The target is the plasmid maintenance system killer family protein from Enterobacteriaceae.

Target sequence: MIHSFEEKNLEQLFTSGKSQSGLPTDITNSLKRALNELHAAGSEADLIRLKSRNYEKIHHTRLRERERAGDMSSIRVSSKYRLLFTWANGGANRVKLTAHAHA

Starting nanobody, numbered sequentially along the chain: QVQLVESGGGLVQAGGSLRLSCAASGFPKKPLILAWYRQAPGKEREWVAAISLRFNFTKYADSVKGRFTISRDNAKNTVYLQMNSLKPEDTAVYYCYVGARDQYWGQGTQVTVSA

Predicted complex (target, then binder):
Amino acid sequence: MIHSFEEKNLEQLFTSGKSQSGLPTDITNSLKRALNELHAAGSEADLIRLKSRNYEKIHHTRLRERERAGDMSSIRVSSKYRLLFTWANGGANRVKLTAHAHA
Amino acid sequence: QVQLVESGGGLVQAGGSLRLSCAASGFPKKPLILAWYRQAPGKEREWVAAISLRFNFTKYADSVKGRFTISRDNAKNTVYLQMNSLKPEDTAVYYCYVGARDQYWGQGTQVTVSA
């Protein structure tokens, strides 16, 4: 389930179903589908089962690794873009759209 | 085109019950999720209850667990929200949501719970 969005344009796409300024227009349909699949998930295990979405955990700091929560998770939208979020309290929080990151 | 129309809202006393209905025309063929959301004045829209068809589970927001029940009929063209033991805090516009290839929202129905 999606609990919150980091980006207002992404939230407006989700709540209106209509394209928003500042989002890549070539991925609108894939982005809507990915948002609905993220919203349909009840656990990270559900996301892992979506093989085409390529679920990954990402560490934000390279200087110090923490064992506790705070790590980001991601799913693929396209060859160029991923959804990035924190999984907590049974849902995805602070959801945002990002380009595929170089680690 | 998919159109969602909510009904069953209204004014009810605390402790009362309401049953919201969401009738769909042109229902999408492979829905991933069916949900109810609500929006109180001055607040952001929040999910209340959902059926994940993709992953076969039902989930409720903590504030409504044990009081609300989401369901759909056998024809899969209507989604319901049975709301029991209503509280003034449940006062909001309630929206039906269907997630498939696209996002489909109803127009909303007002629920007002008086003390």

All complexes described here were modeled, and all binding outcomes are predictions rather than measurements.

## Trial 1: Phe55Tyr

The binder's Phe55, in CDR2, packed against the target's Ala40, Ala41, Asp46 and Leu50. With tyrosine there, predicted affinity fell sharply, and no reliable complex emerged. Tyrosine adds only a hydroxyl, so this largely nonpolar patch may lack room or a partner for it.

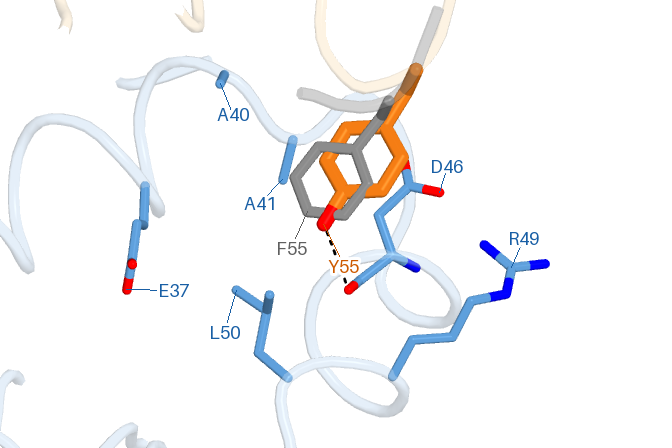
Phe55Tyr near target Ala40, Ala41, Asp46 and Leu50, with the old side chain gray, the new one orange and target residues blue. Dashes in these pictures mark polar contacts in a single prediction; the text goes by what most predictions agree on, which may be fewer bonds.

## Trial 2: Phe55Thr

Threonine replaced the same ring, which lay across the target's two alanines and Leu50. Predicted affinity dropped steeply, leaving the binding position uncertain. A short, polar side chain probably cannot cover that surface.

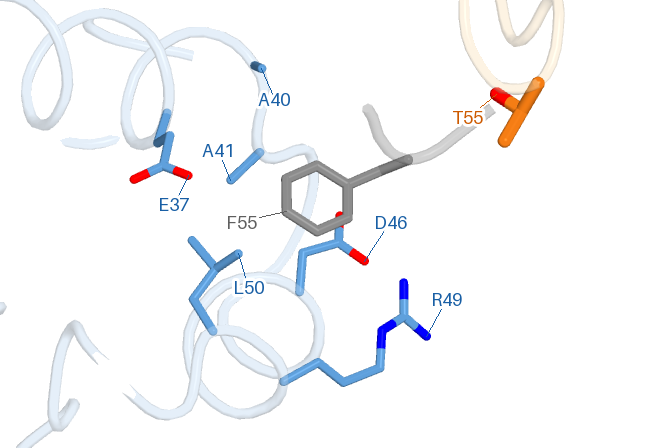
Phe55Thr, overlaid on the earlier pose, near target Ala40, Ala41 and Leu50.

## Trial 3: Gln103Lys

In the binder's CDR3, Gln103 packed against target Phe14, Lys32 and Asn36, hydrogen-bonding to Asn36 and the Lys32 backbone. Lysine brought a large fall in predicted affinity and no dependable model. A positive charge may be unwelcome so near the target's Lys32.

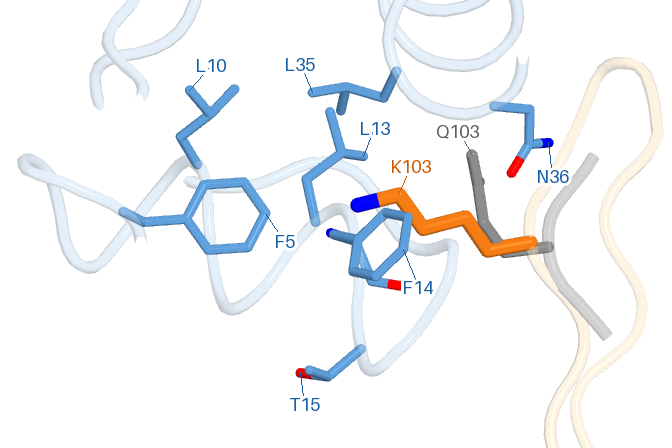
Gln103Lys, overlaid on the earlier pose, near target Phe14 and Asn36.

## Trial 4: Leu32Arg

Leu32, in the binder's CDR1, rested against target Asn36 and Glu37. Predicted affinity fell far with arginine, and the nanobody could not be placed with confidence. Although arginine could in principle pair with Glu37, its length and charge may suit the space less well than compact leucine.

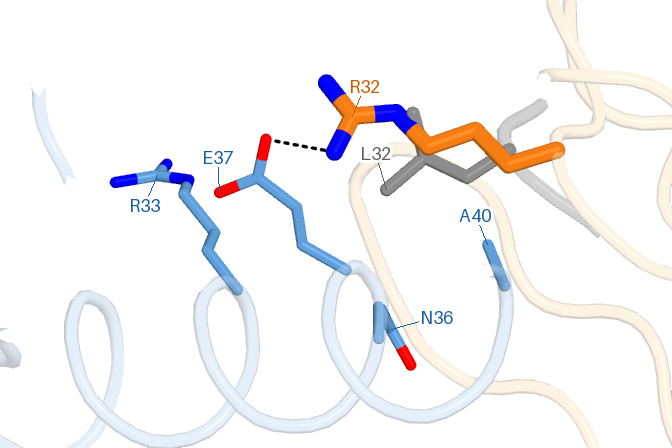
Leu32Arg near target Arg33, Asn36 and Glu37.

## Trial 5: Tyr97Lys

The binder's Tyr97, in CDR3, packed on target Phe14 and hydrogen-bonded to Asn36. Substituting lysine lowered predicted affinity greatly, with no convincing arrangement of the chains. A flexible, charged side chain likely cannot reproduce a flat ring that holds a hydroxyl in place.

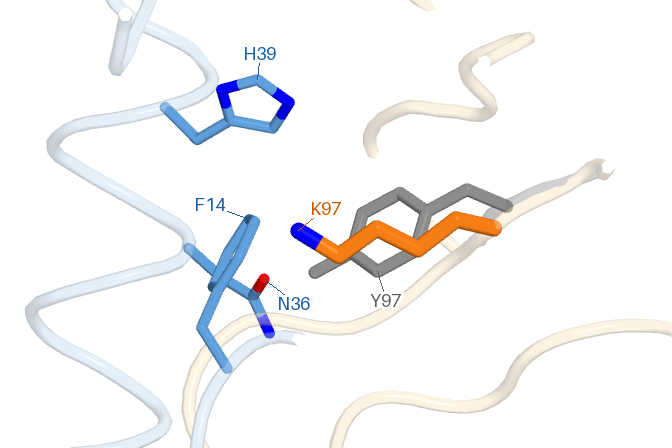
Tyr97Lys, overlaid on the earlier pose, near target Phe14, Asn36 and His39.

## Trial 6: Lys59Leu

Lys59, in the binder's CDR2, donated a hydrogen bond to the backbone of target Gly90. With leucine, predicted affinity fell heavily and the docking became unreliable. Leucine cannot make that bond, though one lost contact may not explain so large a change.

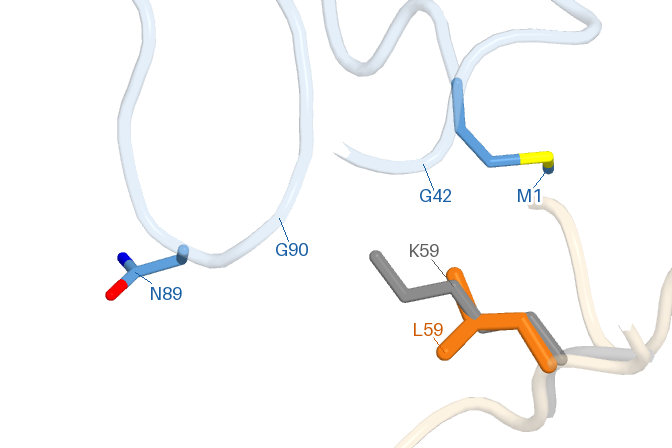
Lys59Leu near target Met1, Asn89 and Gly90.

## Trial 7: Phe57Val

Another binder CDR2 ring, Phe57, covered target Ala40, Ala41 and Gly42. Valine caused a steep decline in predicted affinity and gave no trustworthy complex. These small target residues offer a shallow surface, which a broad ring probably covers better than a short branch.

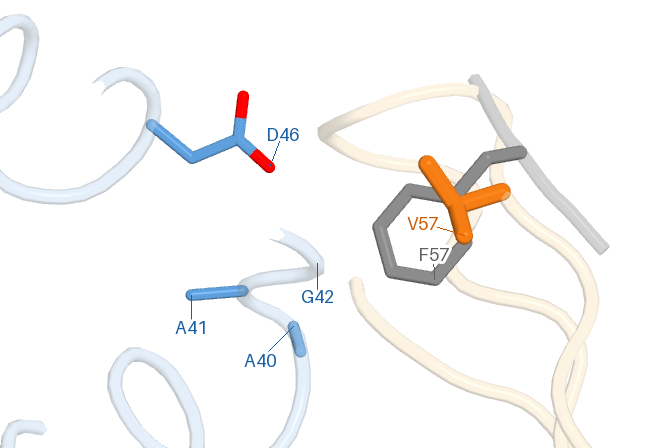
Phe57Val near target Ala40, Ala41 and Gly42.

## Trial 8: Asp102Asn

The binder's Asp102, in CDR3, formed a salt bridge with target Lys32, while its backbone hydrogen-bonded to Asn36. Predicted affinity rose with asparagine, and this design became the running best.

Asn102 kept the backbone bond and met Lys32 through a hydrogen bond instead. The contacts alone do not explain the gain. One possibility is that a neutral amide costs less to strip of water than a carboxylate, while still giving the lysine a partner.

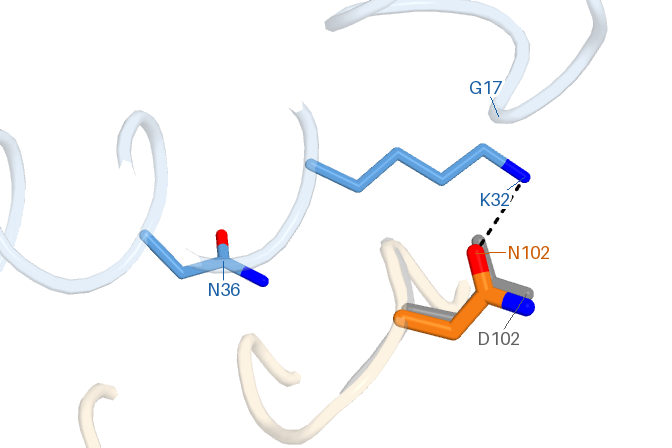
Asp102Asn near target Lys32 and Asn36.

## Trial 9: Tyr97Asp

In the running best, now carrying Asn102, the binder's Tyr97 packed on target His39 as well as Phe14 and still bonded to Asn36. Aspartate sent predicted affinity far down, and the model settled on no clear placement. With lysine also disfavored, the missing ring and its reach seem more important than the sign of the charge.

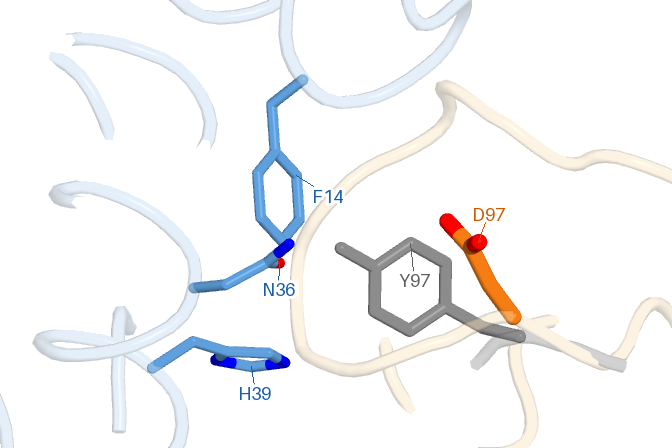
Tyr97Asp, overlaid on the earlier pose, near target Phe14, Asn36 and His39.

## Trial 10: Ala100Val

Ala100, in the binder's CDR3, hydrogen-bonded to target Asn36 through its backbone. Predicted affinity fell markedly with valine, and no credible complex formed. Valine has the same backbone groups, so its branching may have crowded the site or bent the loop away.

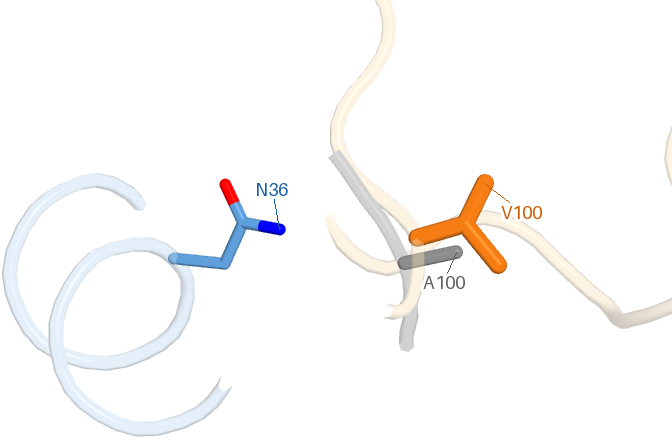
Ala100Val beside target Asn36.

## Trial 11: Arg54Pro

The binder's Arg54, in CDR2, only grazed target Ala40 and Leu50. Proline produced a large drop in predicted affinity and left the docking unresolved. Such light contacts hardly account for this. More likely, proline's constrained backbone distorted the loop carrying binder Phe55 and Phe57.

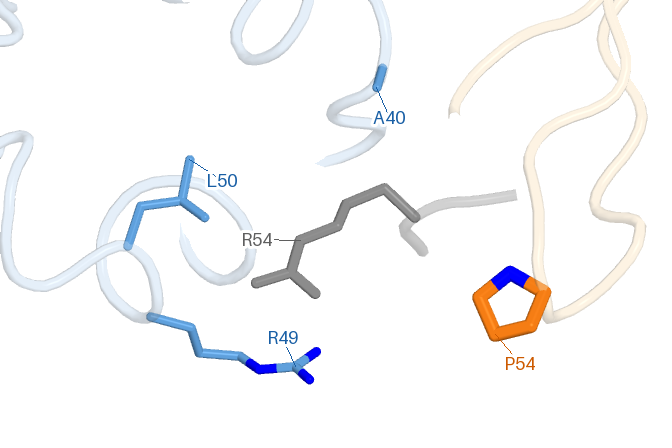
Arg54Pro, overlaid on the earlier pose, near target Ala40, Arg49 and Leu50.

## Trial 12: Phe55Gly

The binder's Phe55 still packed on target Ala40, Ala41, Asp46 and Leu50. On changing it to glycine, predicted affinity plunged, with no dependable binding position. Removing the side chain presumably uncovered the patch and may also have loosened the loop.

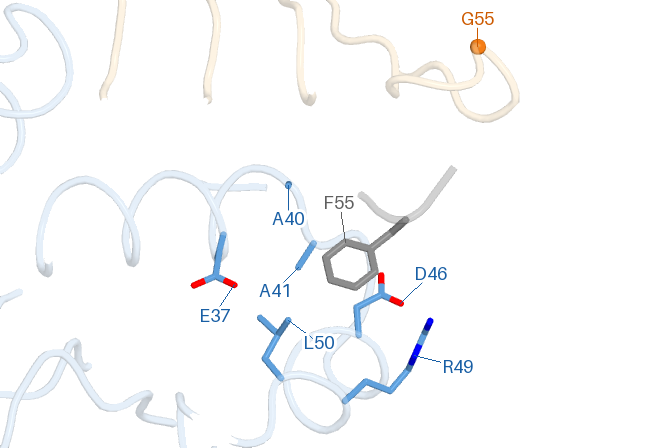
Phe55Gly, overlaid on the earlier pose, near target Ala40, Asp46 and Leu50.

## Trial 13: Gln103Arg

Arginine replaced the binder's Gln103, which touched target Phe14 and hydrogen-bonded to Asn36 and the Lys32 backbone. Predicted affinity fell a long way.

Arg103 packed on Phe14 and Asn36 and bonded to the Phe14 backbone, but the nanobody shifted. Binder Leu32 lost its packing on target Asn36, Tyr97 its packing on target Phe14, and Trp105 its bond to that residue's backbone. Accommodating a long, positive side chain apparently disrupted contacts elsewhere.

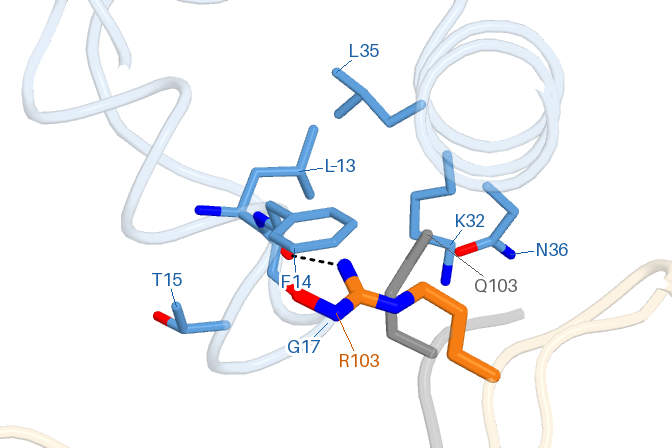
Gln103Arg near target Phe14, Lys32 and Asn36.

## Trial 14: Phe55Val

Valine offered a smaller nonpolar replacement for the binder's Phe55, over target Ala40, Ala41, Asp46 and Leu50. The fall in predicted affinity was again large, and the complex could not be modeled reliably. Hydrophobicity alone seems insufficient: together, the substitutions here suggest a need for both the ring's breadth and its nonpolar tip.

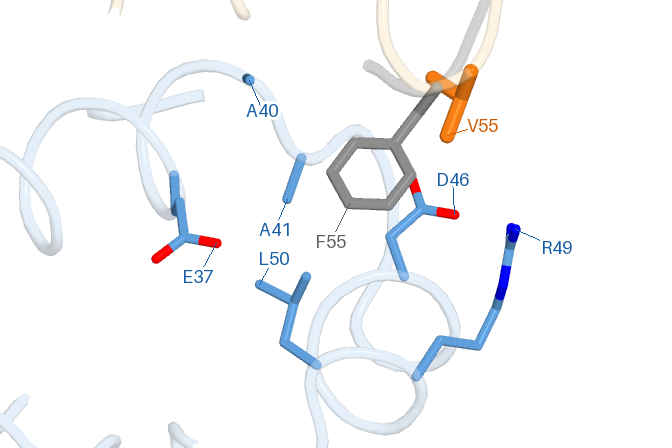
Phe55Val, overlaid on the earlier pose, near target Ala40, Ala41 and Leu50.

## Trial 15: Gln103Ile

Isoleucine removed the amide through which the binder's Gln103 bonded to target Asn36 and the Lys32 backbone, next to Phe14. Predicted affinity rose sharply, making Asp102Asn + Gln103Ile the running best.

Ile103 packed against target Phe14, Gly17 and Lys32, and binder Arg101 gained packing on target Arg33. The aromatic ring of Phe14 and the hydrocarbon stem of Lys32 probably favor a compact, nonpolar neighbor. Glutamine's hydrogen bonds may have contributed little, since they replaced bonds it could already make with water.

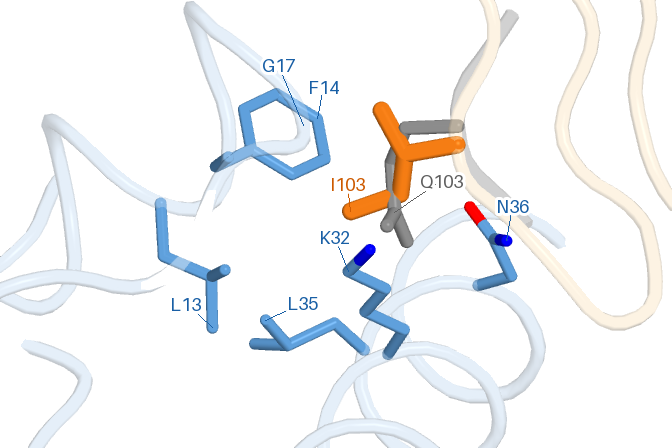
Gln103Ile near target Phe14, Gly17 and Lys32.

## Trial 16: Ile103Tyr

The binder's new Ile103 sat against target Phe14, Gly17 and Lys32. Exchanging it for tyrosine cut predicted affinity severely and yielded no convincing complex. The ring may be too large, consistent with the longer lysine and arginine also faring badly here.

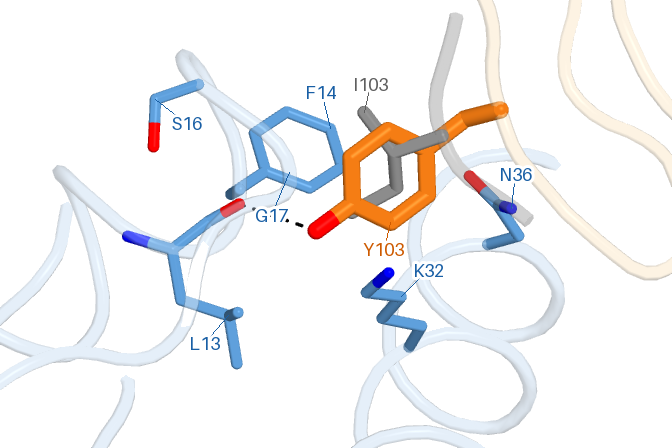
Ile103Tyr near target Phe14, Gly17 and Lys32.

## Trial 17: Tyr97Leu

The binder's Tyr97 continued to pack on target Phe14 and His39 and bond to Asn36. With leucine, predicted affinity fell well below that of the running best.

Leu97 only brushed Phe14 and His39 and made no hydrogen bond. Binder Tyr37 gained packing on target His39, and Trp105 on target Phe14, but Arg101 lost its contact with target Arg33. The neighbors apparently could not make up for tyrosine's ring and hydroxyl.

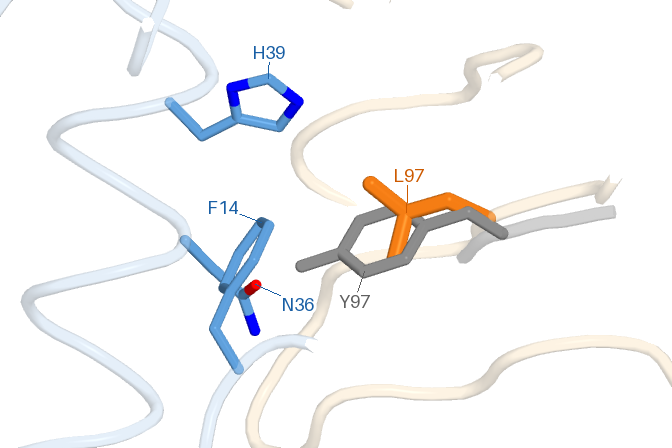
Tyr97Leu near target Phe14, Asn36 and His39.

## Trial 18: Gly99Asn

Gly99, in the binder's CDR3, made only slight contact with target Asn36. Asparagine led to a steep fall in predicted affinity, with the nanobody's placement in doubt. The contacts offer little explanation, but the loop may need glycine's small size or backbone freedom.

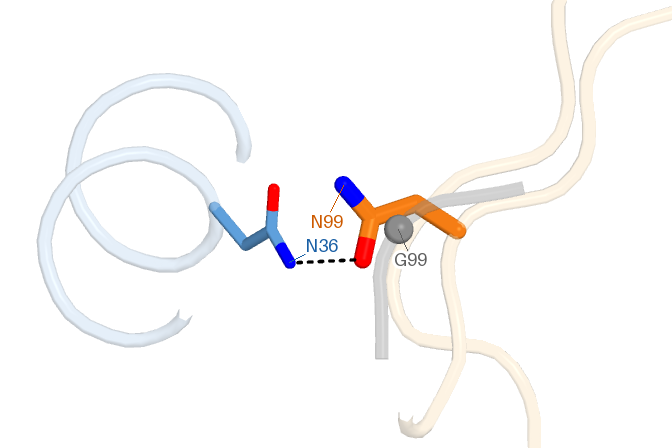
Gly99Asn beside target Asn36.

## What the target favors

The best design overall was Asp102Asn + Gln103Ile. Its predicted affinity was far above that of the start, with moderate confidence in the modeled interface.

Final sequence: QVQLVESGGGLVQAGGSLRLSCAASGFPKKPLILAWYRQAPGKEREWVAAISLRFNFTKYADSVKGRFTISRDNAKNTVYLQMNSLKPEDTAVYYCYVGARNIYWGQGTQVTVSA

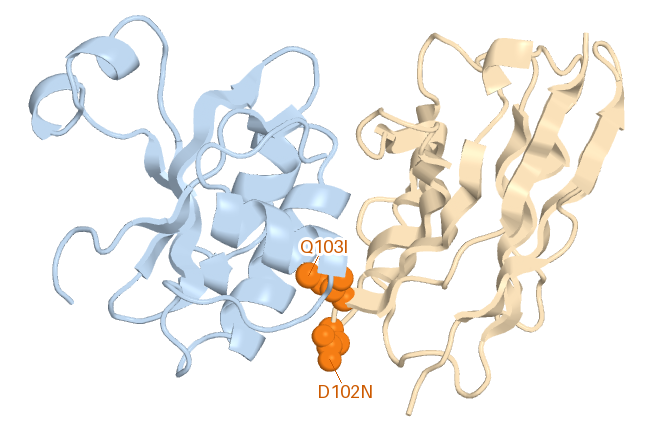
The final complex, with the target pale blue, the binder pale orange and the substituted side chains as orange spheres.

The predictions favor phenylalanine at binder positions 55 and 57, covering the target surface around Ala40 and Ala41, and tyrosine at 97, packing on target Phe14 and His39 while bonding to Asn36. At binder position 103 they favor compact, nonpolar isoleucine against target Phe14 and Lys32. At 102 they prefer a neutral amide to a salt bridge with that lysine.

They also support keeping binder Leu32, Lys59, Gly99 and Ala100, although each faced only one alternative, and Lys59 ended up packing on target Met1 instead of bonding to Gly90. The binder's framework residues Tyr37, Trp47 and Trp105 contacted target His39, Met1 and Phe14 to Ser16, respectively, but were untested.

The models argue against shrinking the binder's rings at 55, 57 and 97, adding a hydroxyl to Phe55, placing long positive or aromatic side chains at 103, enlarging 99 or 100, and introducing proline at 54.